# Editing a minibinder against the protocatechuate 3,4-dioxygenase alpha subunit

Target, the bacterial protocatechuate 3,4-dioxygenase alpha subunit: MRETPSQTAGPYLHIGLAPEGRASFGRDLRAPGVRGEAMELGGTVRDGAGEPCGDALIELWQPDAAGRFPGTPGADSAFGGYGRCACDAAGRYRFETIRPGAPFVSLLVFARGINAALHTRAYLEPAEDDVLRAAGDRAGTLMAAWDGATARFDIRLQGTGETVFLDF

Starting minibinder, 71 residues: GRPGAVKVNLAVALEFAQDYARRFIADGYTAEIEIVDGEDILLIVRAERRNPETGELEYAVATIRYNKENQ

Structure prediction before any mutation:
């Protein structure tokens, strides 16, 4: 028996560990036959000085169009729910996905100079939940802005307009 | 904690642990969450699968530390 042990501390995630040995993860979450309205989610990652973070990495996790997560009964077997996108030199990221049957998607942000992944949510529609209530007057930083089938979600790591990140 | 981060309650932390477990399950693992109530609450996602290429057992652990002061 070979054991591949790993350990994570708090929200400092090894989310990519499980899938890395088997498949390339990309920015396109759609496969033939996937159900749901096609959409794009993208934006820029900037540091506290407003400079693009071209070496940032974004991971996306979301349910299918009916709000079911992969691996649960009734979930869309054509949908994996997980995406990964390295930012380009201008700090831009983009996912090709489907609109989830939930008001938000989960994002993890990895960037140089940050020892732990930052957890946030991109809200695709208005909602009332504990995260938005805790964000208070900063809840607006969690709202994506639609242009057609593209939801824009910019991430500011520090400073004025800093995106709300979750602290457990 | 990170300055400017928003402190969330245990229910949100548990949702995150469940999402992590679902990610493991989607990748062919069995996964379970153990809760350890000490100085902080630890949400420990333990996952196991048989590697389909080698036939060997693989284990993974993810731990979310929840700060009791956030309650």
């Amino acid at each position: 028996m070979r054991e591949t042990p790993s350990q994570t501390a708090g929200p400092y995630l090894h989310i990519g560990l499980a899938p890395e040995g088997r498949a390339s993860f990309g920015r396109d979450l759609r496969a033939p036959g996937v159900r749901g309205e096609a959409m794009e989610l993208g934006g820029t990652v900037r540091d506290g000085a407003g400079e693009p973070c071209g070496d940032a990495l974004i991971e996306l996790w979301q349910p299918d169009a009916a709000g079911r997560f992969p691996g649960t009964p009734g979930a869309d077997s054509a949908f994996g729910g997980y995406g990964r996108c390295a930012c380009d030199a201008a700090g831009r990221y983009r996912f090709e996905t489907i609109r989830p049957g939930a008001p938000f998607v989960s994002l993890l942000v990895f960037a140089r100079g940050i020892n732990a992944a930052l957890h946030t949510r991109a809200y695709l529609e208005p909602a009332e939940d504990d995260v938005l209530r805790a964000a208070g007057d900063r809840a607006g930083t969690l709202m994506a802005a639609w242009d057609g089938a593209t939801a824009r979600f910019d991430i500011r790591l520090q400073g004025t307009g800093e995106t709300v990140f979750l602290d457990f | 904690g990170r300055p400017g981060a928003v402190k969330v309650n245990l229910a949100v932390a548990l949702e995150f642990a469940q999402d992590y477990a679902r990610r493991f399950i989607a990748d062919g693992y069995t996964a379970e969450i153990e809760i350890v109530d000490g100085e902080d609450i630890l949400l420990i996602v333990r996952a196991e699968r048989r590697n389909p290429e080698t036939g060997e057992l693989e284990y993974a652990v993810a731990t979310i530390r929840y700060n009791k002061e956030n309650q």

The site combined the target's C-terminal tail, ending at F168, with strands carrying W61, Y82, L108, H119 and R121. The binder's N-terminal loop ran along that tail, making backbone hydrogen bonds. Its first helix lay across the strands, and its third strand met target F168.

Every structure and binding verdict here comes from computation rather than experiment. Each step edited the baseline, meaning the best design so far.

## Step 1: K7R/N67R

For K7R/N67R, the predicted binding verdict was neutral. In the binder's loops, R7 packed on target F168 and hydrogen-bonded to its backbone, where K7 had only grazed the target. Binder R67 added a salt bridge to target D167. However, the pose shifted and binder N70 lost its hydrogen bonds to the tail, perhaps cancelling the gains. The starting design remained the baseline.

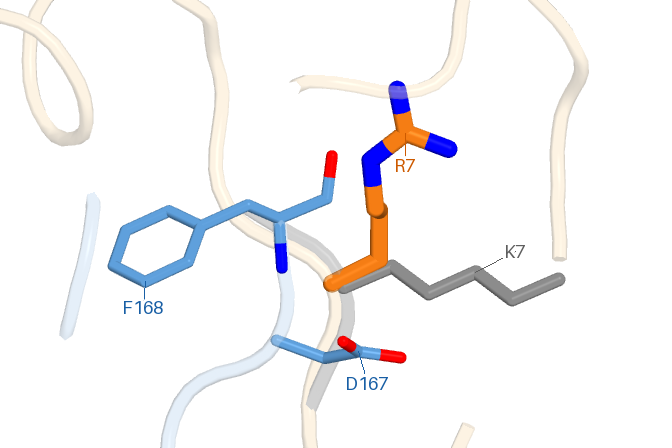
Binder K7R beside target D167 and F168, with the old side chain gray, the new one orange and target residues blue. Throughout, dashed lines are the polar contacts of just the one model drawn; a bond that most other predictions lack is treated as absent in the text.

## Step 2: V8K/A26L/R49F

Predicted binding with V8K/A26L/R49F worsened sharply, and the edits were dropped. Binder V8 had packed on target L166 and F168, binder A26 had touched target P70, and binder R49 had sat near a like charge, target R22. No reliable pose emerged. Placing lysine against the hydrophobic tail residues may have outweighed any relief of charge repulsion.

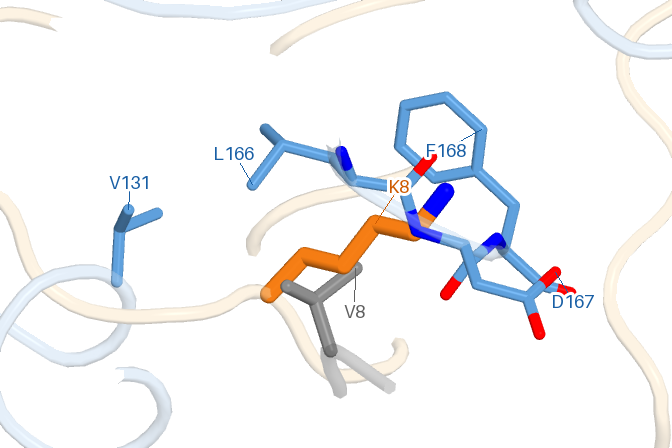
Binder V8K laid onto the earlier pose, near target V131, L166, D167 and F168.

## Step 3: V12W/R23V

The V12W/R23V variant was modelled to bind far more loosely and was discarded. In the binder's helix, V12 had rested on target V131, and R23 on target W61 and Y82. The new contacts were uncertain, but tryptophan may have crowded the first spot, while valine lacks arginine's reach toward the aromatic rings.

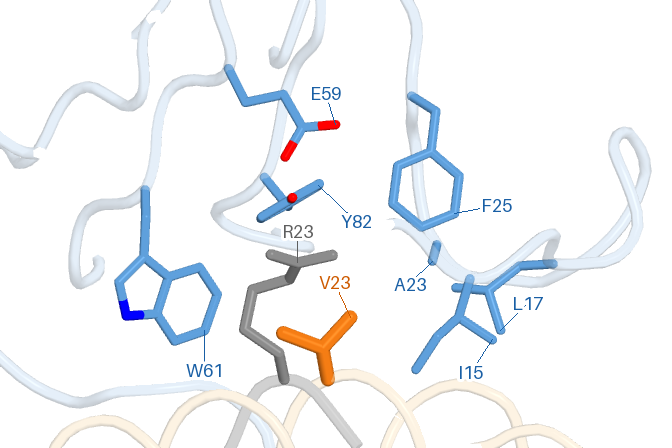
Binder R23V with target residues including E59, W61 and Y82.

## Step 4: R23Q/F24Q

R23Q/F24Q appeared to impair predicted binding, so the baseline stood. The binder again gave up the arginine that had lain against target W61 and Y82, and it could not be placed with confidence. Its F24 had made no lasting target contact, so any cost there may have involved the binder's own fold.

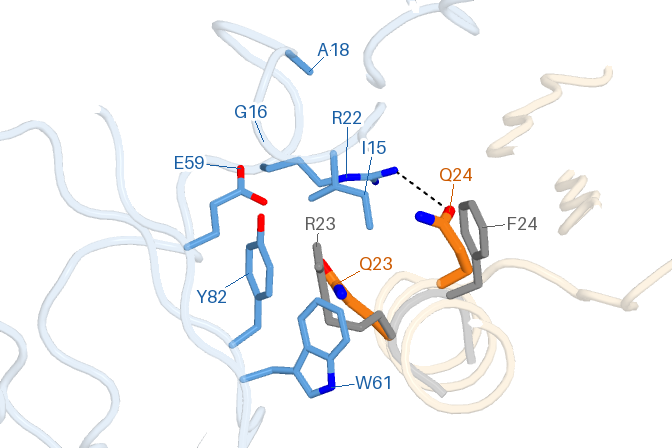
Binder R23Q/F24Q with target residues including R22, E59, W61 and Y82.

## Step 5: A5P/E15F

With A5P/E15F in place, the binder was predicted to fall far short of the baseline, and neither edit was kept. Binder E15 had formed a salt bridge with target R121, which phenylalanine cannot do. Binder A5 had touched target D167, and proline could have distorted its loop. With no dependable pose, both explanations remained tentative.

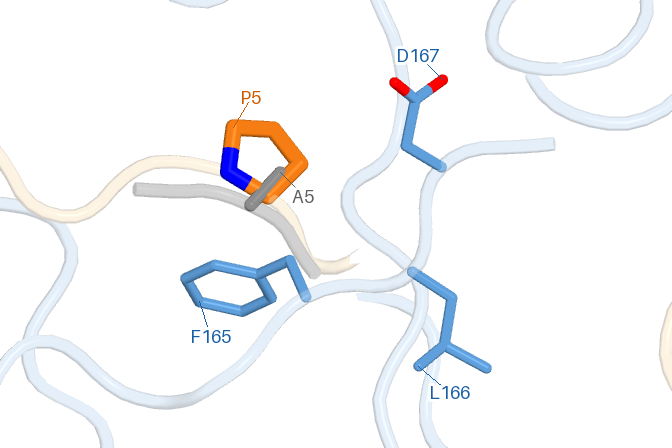
Binder A5P beside target F165, L166 and D167.

## Step 6: E56W/Y66M

E56W/Y66M made for a much worse predicted binder, with no clear pose, and was set aside. Both positions lay in the binder's third strand, where E56 had no steady target partner and Y66 packed on target F168. Losing that contact between aromatic rings was a plausible cause.

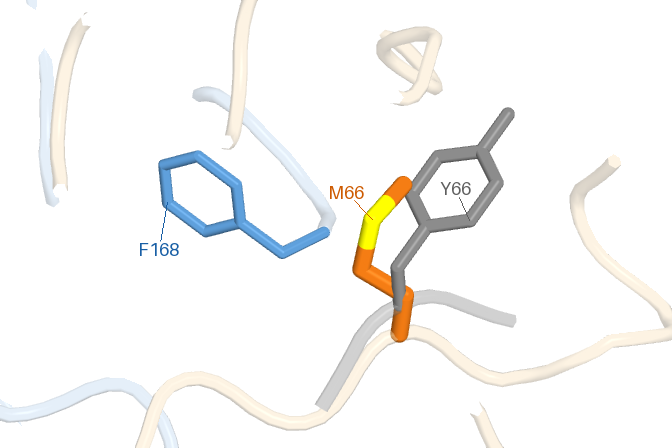
Binder Y66M beside target F168.

## Step 7: A5I/Y29F/L57A

For A5I/Y29F/L57A, the computed verdict was unfavorable. Binder I5 touched target D167 as alanine had, position 29 stayed out of the interface, and A57 lost leucine's faint contact with the target's N-terminus. As the pose shifted, binder R2 left target L118, and binder G4 traded its hydrogen bond with target R138 for one with F165. These indirect changes may explain the result. The baseline held.

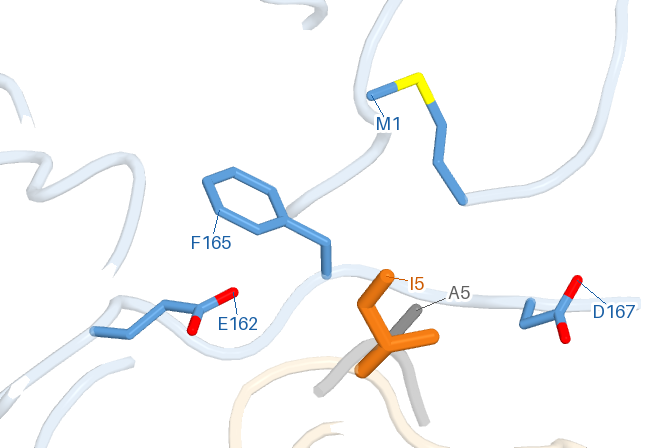
Binder A5I with target M1, E162, F165 and D167.

## Step 8: V12L/D27L/E56L

Predicted binding worsened with V12L/D27L/E56L, which was not carried forward. Binder L27 packed on target L17 and F25, where D27 had met P19. Binder L12 only brushed target V131 and R121, and position 56 still had no steady contact. The shifted pose lost the salt bridge from binder E15 to target R121 and the hydrogen bond from binder N9 to target D130. The added hydrophobic packing apparently did not compensate.

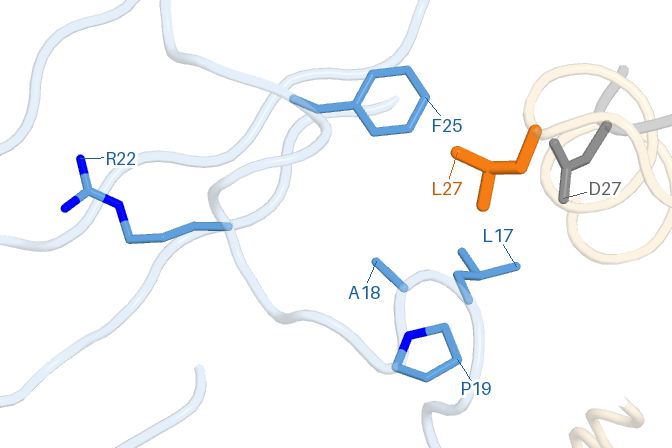
Binder D27L with target residues including L17, P19 and F25.

## Step 9: G4N/F16T

Once G4N/F16T was introduced, the binder was predicted to bind far more tightly, and it became the baseline. In the binder's loop, N4 kept glycine's backbone hydrogen bond to target R138 and added a hydrogen bond to target E162, a natural partner for an amide.

In the helix, T16 retained only target F168 from phenylalanine's broad set of contacts. Meanwhile, binder Y20 gained packing and a hydrogen bond with target H119, and binder R22 reached target W61. The smaller residue may have let its neighbours settle, but neither edit was tested alone.

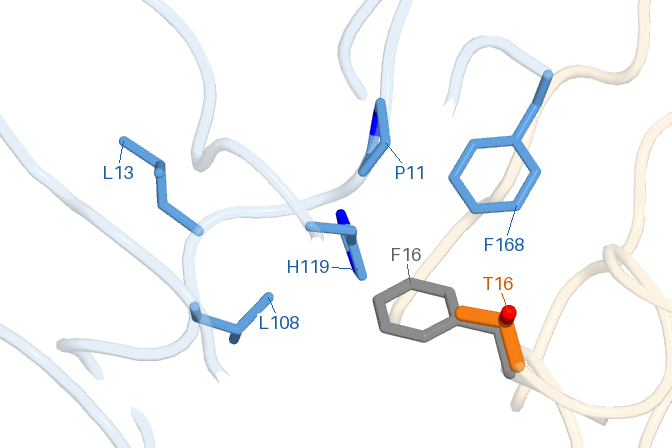
Binder F16T among target P11, L13, L108, H119 and F168.

## Step 10: V12Y/D19I/Y66S

V12Y/D19I/Y66S appeared to impair modelled binding severely and was rejected. Binder V12, D19 and Y66 had packed on target V131, W61 and F168, respectively. No trustworthy pose showed what replaced those contacts, though extra bulk at 12 and a missing ring at 66 echoed steps 3 and 6.

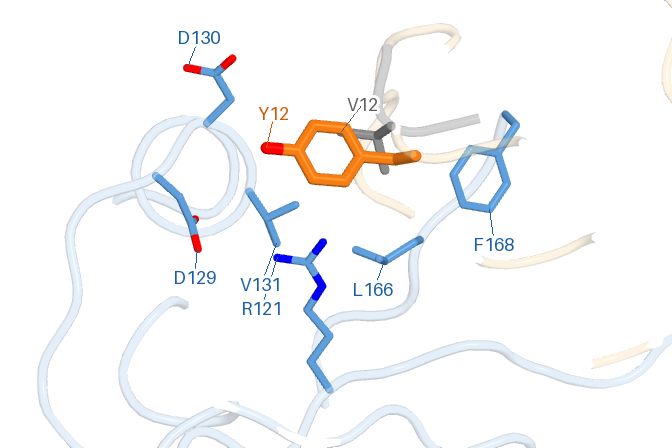
Binder V12Y with target residues including R121, D130 and V131.

## Step 11: V12E/Y20E/R23E

With V12E/Y20E/R23E in place, the binder was predicted to underperform the baseline by a wide margin, and the edits were dropped. Binder Y20 had hydrogen-bonded to target H119, and binder R23 had by then formed a salt bridge with target E59. The pose was unresolved, but glutamate at 23 could have turned attraction into repulsion, and all three edits put negative charge where side chains had packed.

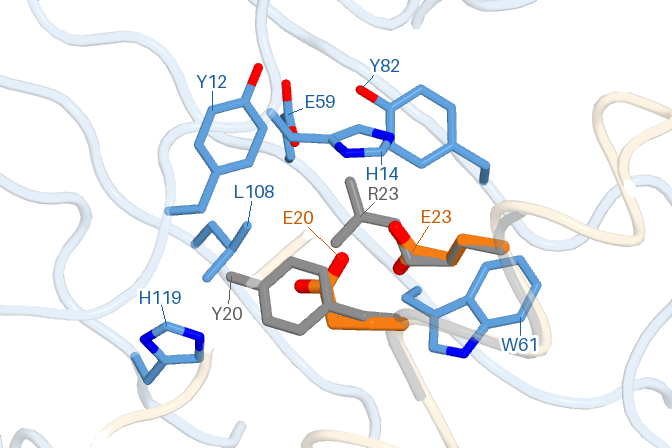
Binder Y20E/R23E laid onto the earlier pose, near target E59, W61, Y82 and H119.

## Step 12: V6L/Y66L

V6L/Y66L made for a far weaker predicted binder, leaving the baseline unchanged. Binder V6 had fitted against target A134, A135 and V164 while its backbone paired with the tail. Leucine may have been too long there, and at binder position 66 it offered target F168 no ring. There was no convincing pose to check either idea.

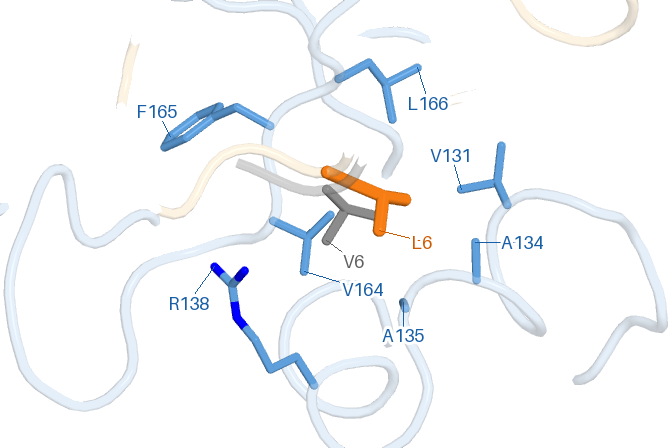
Binder V6L with target residues including A134, A135 and V164.

## Step 13: T16F/D19M/Y66F

For T16F/D19M/Y66F, the predicted verdict was favorable, and this became the baseline. Where binder D19 had packed only on target W61, M19 also reached E59, L60, L107 and L108. A flexible, uncharged side chain plausibly suited this largely hydrophobic patch.

The binder's restored F16 added target S106, L108, H119 and L166 to threonine's contact with F168. Binder F66 kept its packing on target F168 without the hydroxyl. The pose shifted, costing binder A5, V6 and V12 some contacts, and no single edit could be credited for the net gain.

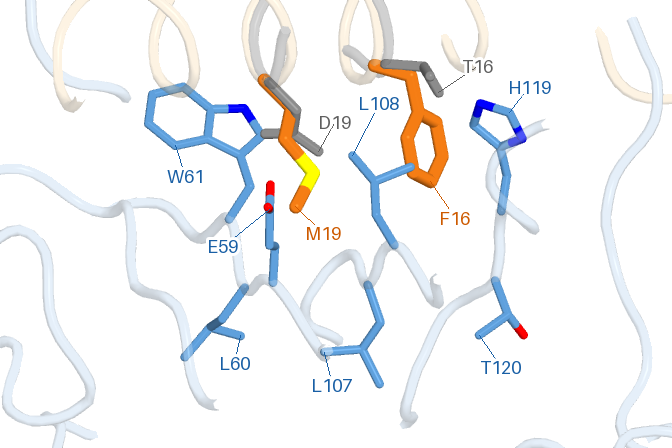
Binder D19M/T16F, with the old binder laid onto the new pose, near target E59, W61, L108 and H119.

## Step 14: V6W/F16W/A31L

Computed binding worsened greatly with V6W/F16W/A31L, so the baseline stayed. Binder V6 had nestled against target A134 and V164, and binder F16 between the target's strands and tail. Binder A31, in the first strand, had no stable target contact. Tryptophan may have overfilled either packed spot, although the variant's placement was too uncertain to tell.

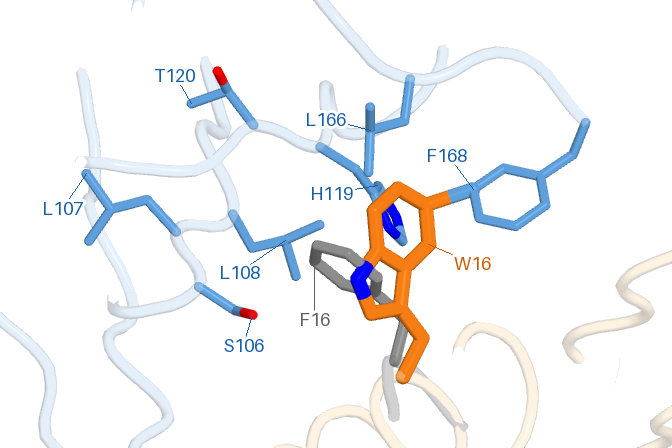
Binder F16W with target residues including L108, H119, L166 and F168.

## Step 15: K7R/I33P

The K7R/I33P variant was expected to bind about as before and was not adopted. Binder K7 had formed a salt bridge with target D167, which R7 merely skimmed, and strand position 33 stayed out of the interface. The pose shifted and binder V12 gained packing on target R121. Either that compensated, or the salt bridge had contributed little.

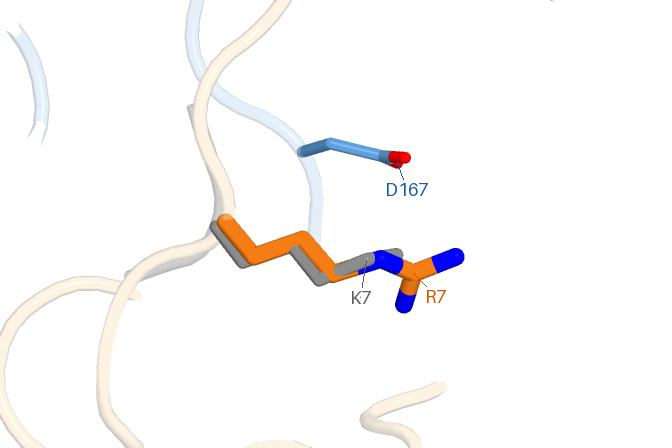
Binder K7R beside target D167.

## Step 16: F16K/Y20I/D27P

F16K/Y20I/D27P appeared to weaken predicted binding and was not kept. Binder K16 retained some of phenylalanine's packing and hydrogen-bonded to the backbone of target A117. However, binder I20 lost tyrosine's hydrogen bond to target H119, and binder P27 lost aspartate's salt bridge with target R84. Those losses, a charge among hydrophobic residues and a proline in the helix could all have contributed.

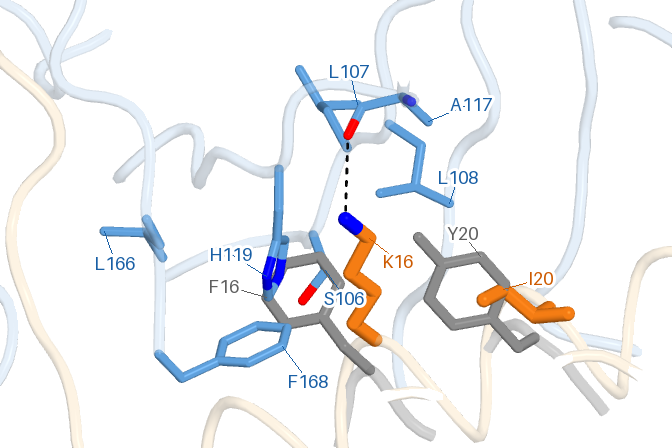
Binder F16K/Y20I with target residues including L108, A117, H119 and F168.

## The resulting design: G4N/D19M/Y66F

The best design came from step 13 and was predicted, with a confidently modelled interface, to bind far better than the start. Position 16 had returned to its original phenylalanine.

Final sequence: GRPNAVKVNLAVALEFAQMYARRFIADGYTAEIEIVDGEDILLIVRAERRNPETGELEYAVATIRFNKENQ

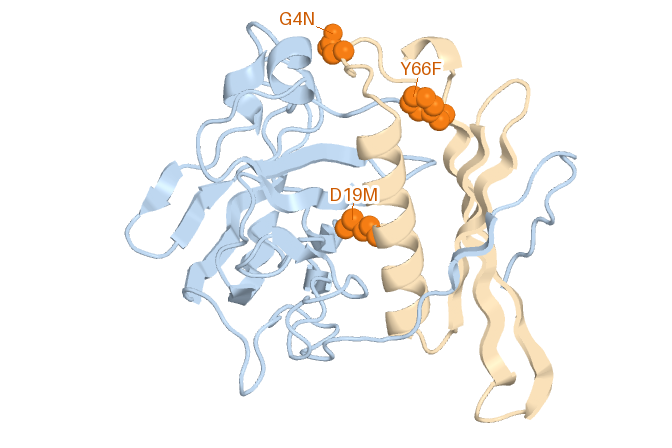
The final complex, with the target pale blue, the binder pale orange and the G4N/D19M/Y66F side chains as orange spheres.

## What this target wants from a binder

Because edits came in groups, these preferences are inferences. Along the target's tail, the predictions favored a binder loop paired through the backbones of V6 and V8, with compact hydrophobic side chains there and with R2 and N4 engaging target E162. They also favored an aromatic ring at binder position 66 against target F168.

On the binder's helix, they favored hydrophobic F16 and M19 over target L108 and its neighbours, although threonine was also accommodated at 16. Polar partners surrounded that core: binder E15 with target R121, binder Y20 with target H119, binder R23 with target E59, and binder D27 with target R84.

The predictions disfavored variants that enlarged binder positions 5, 6 or 12, put lysine at 8 or 16 or tryptophan at 16, replaced R23, or removed the ring at 66. Introducing arginine at 7 or 67 brought no predicted gain.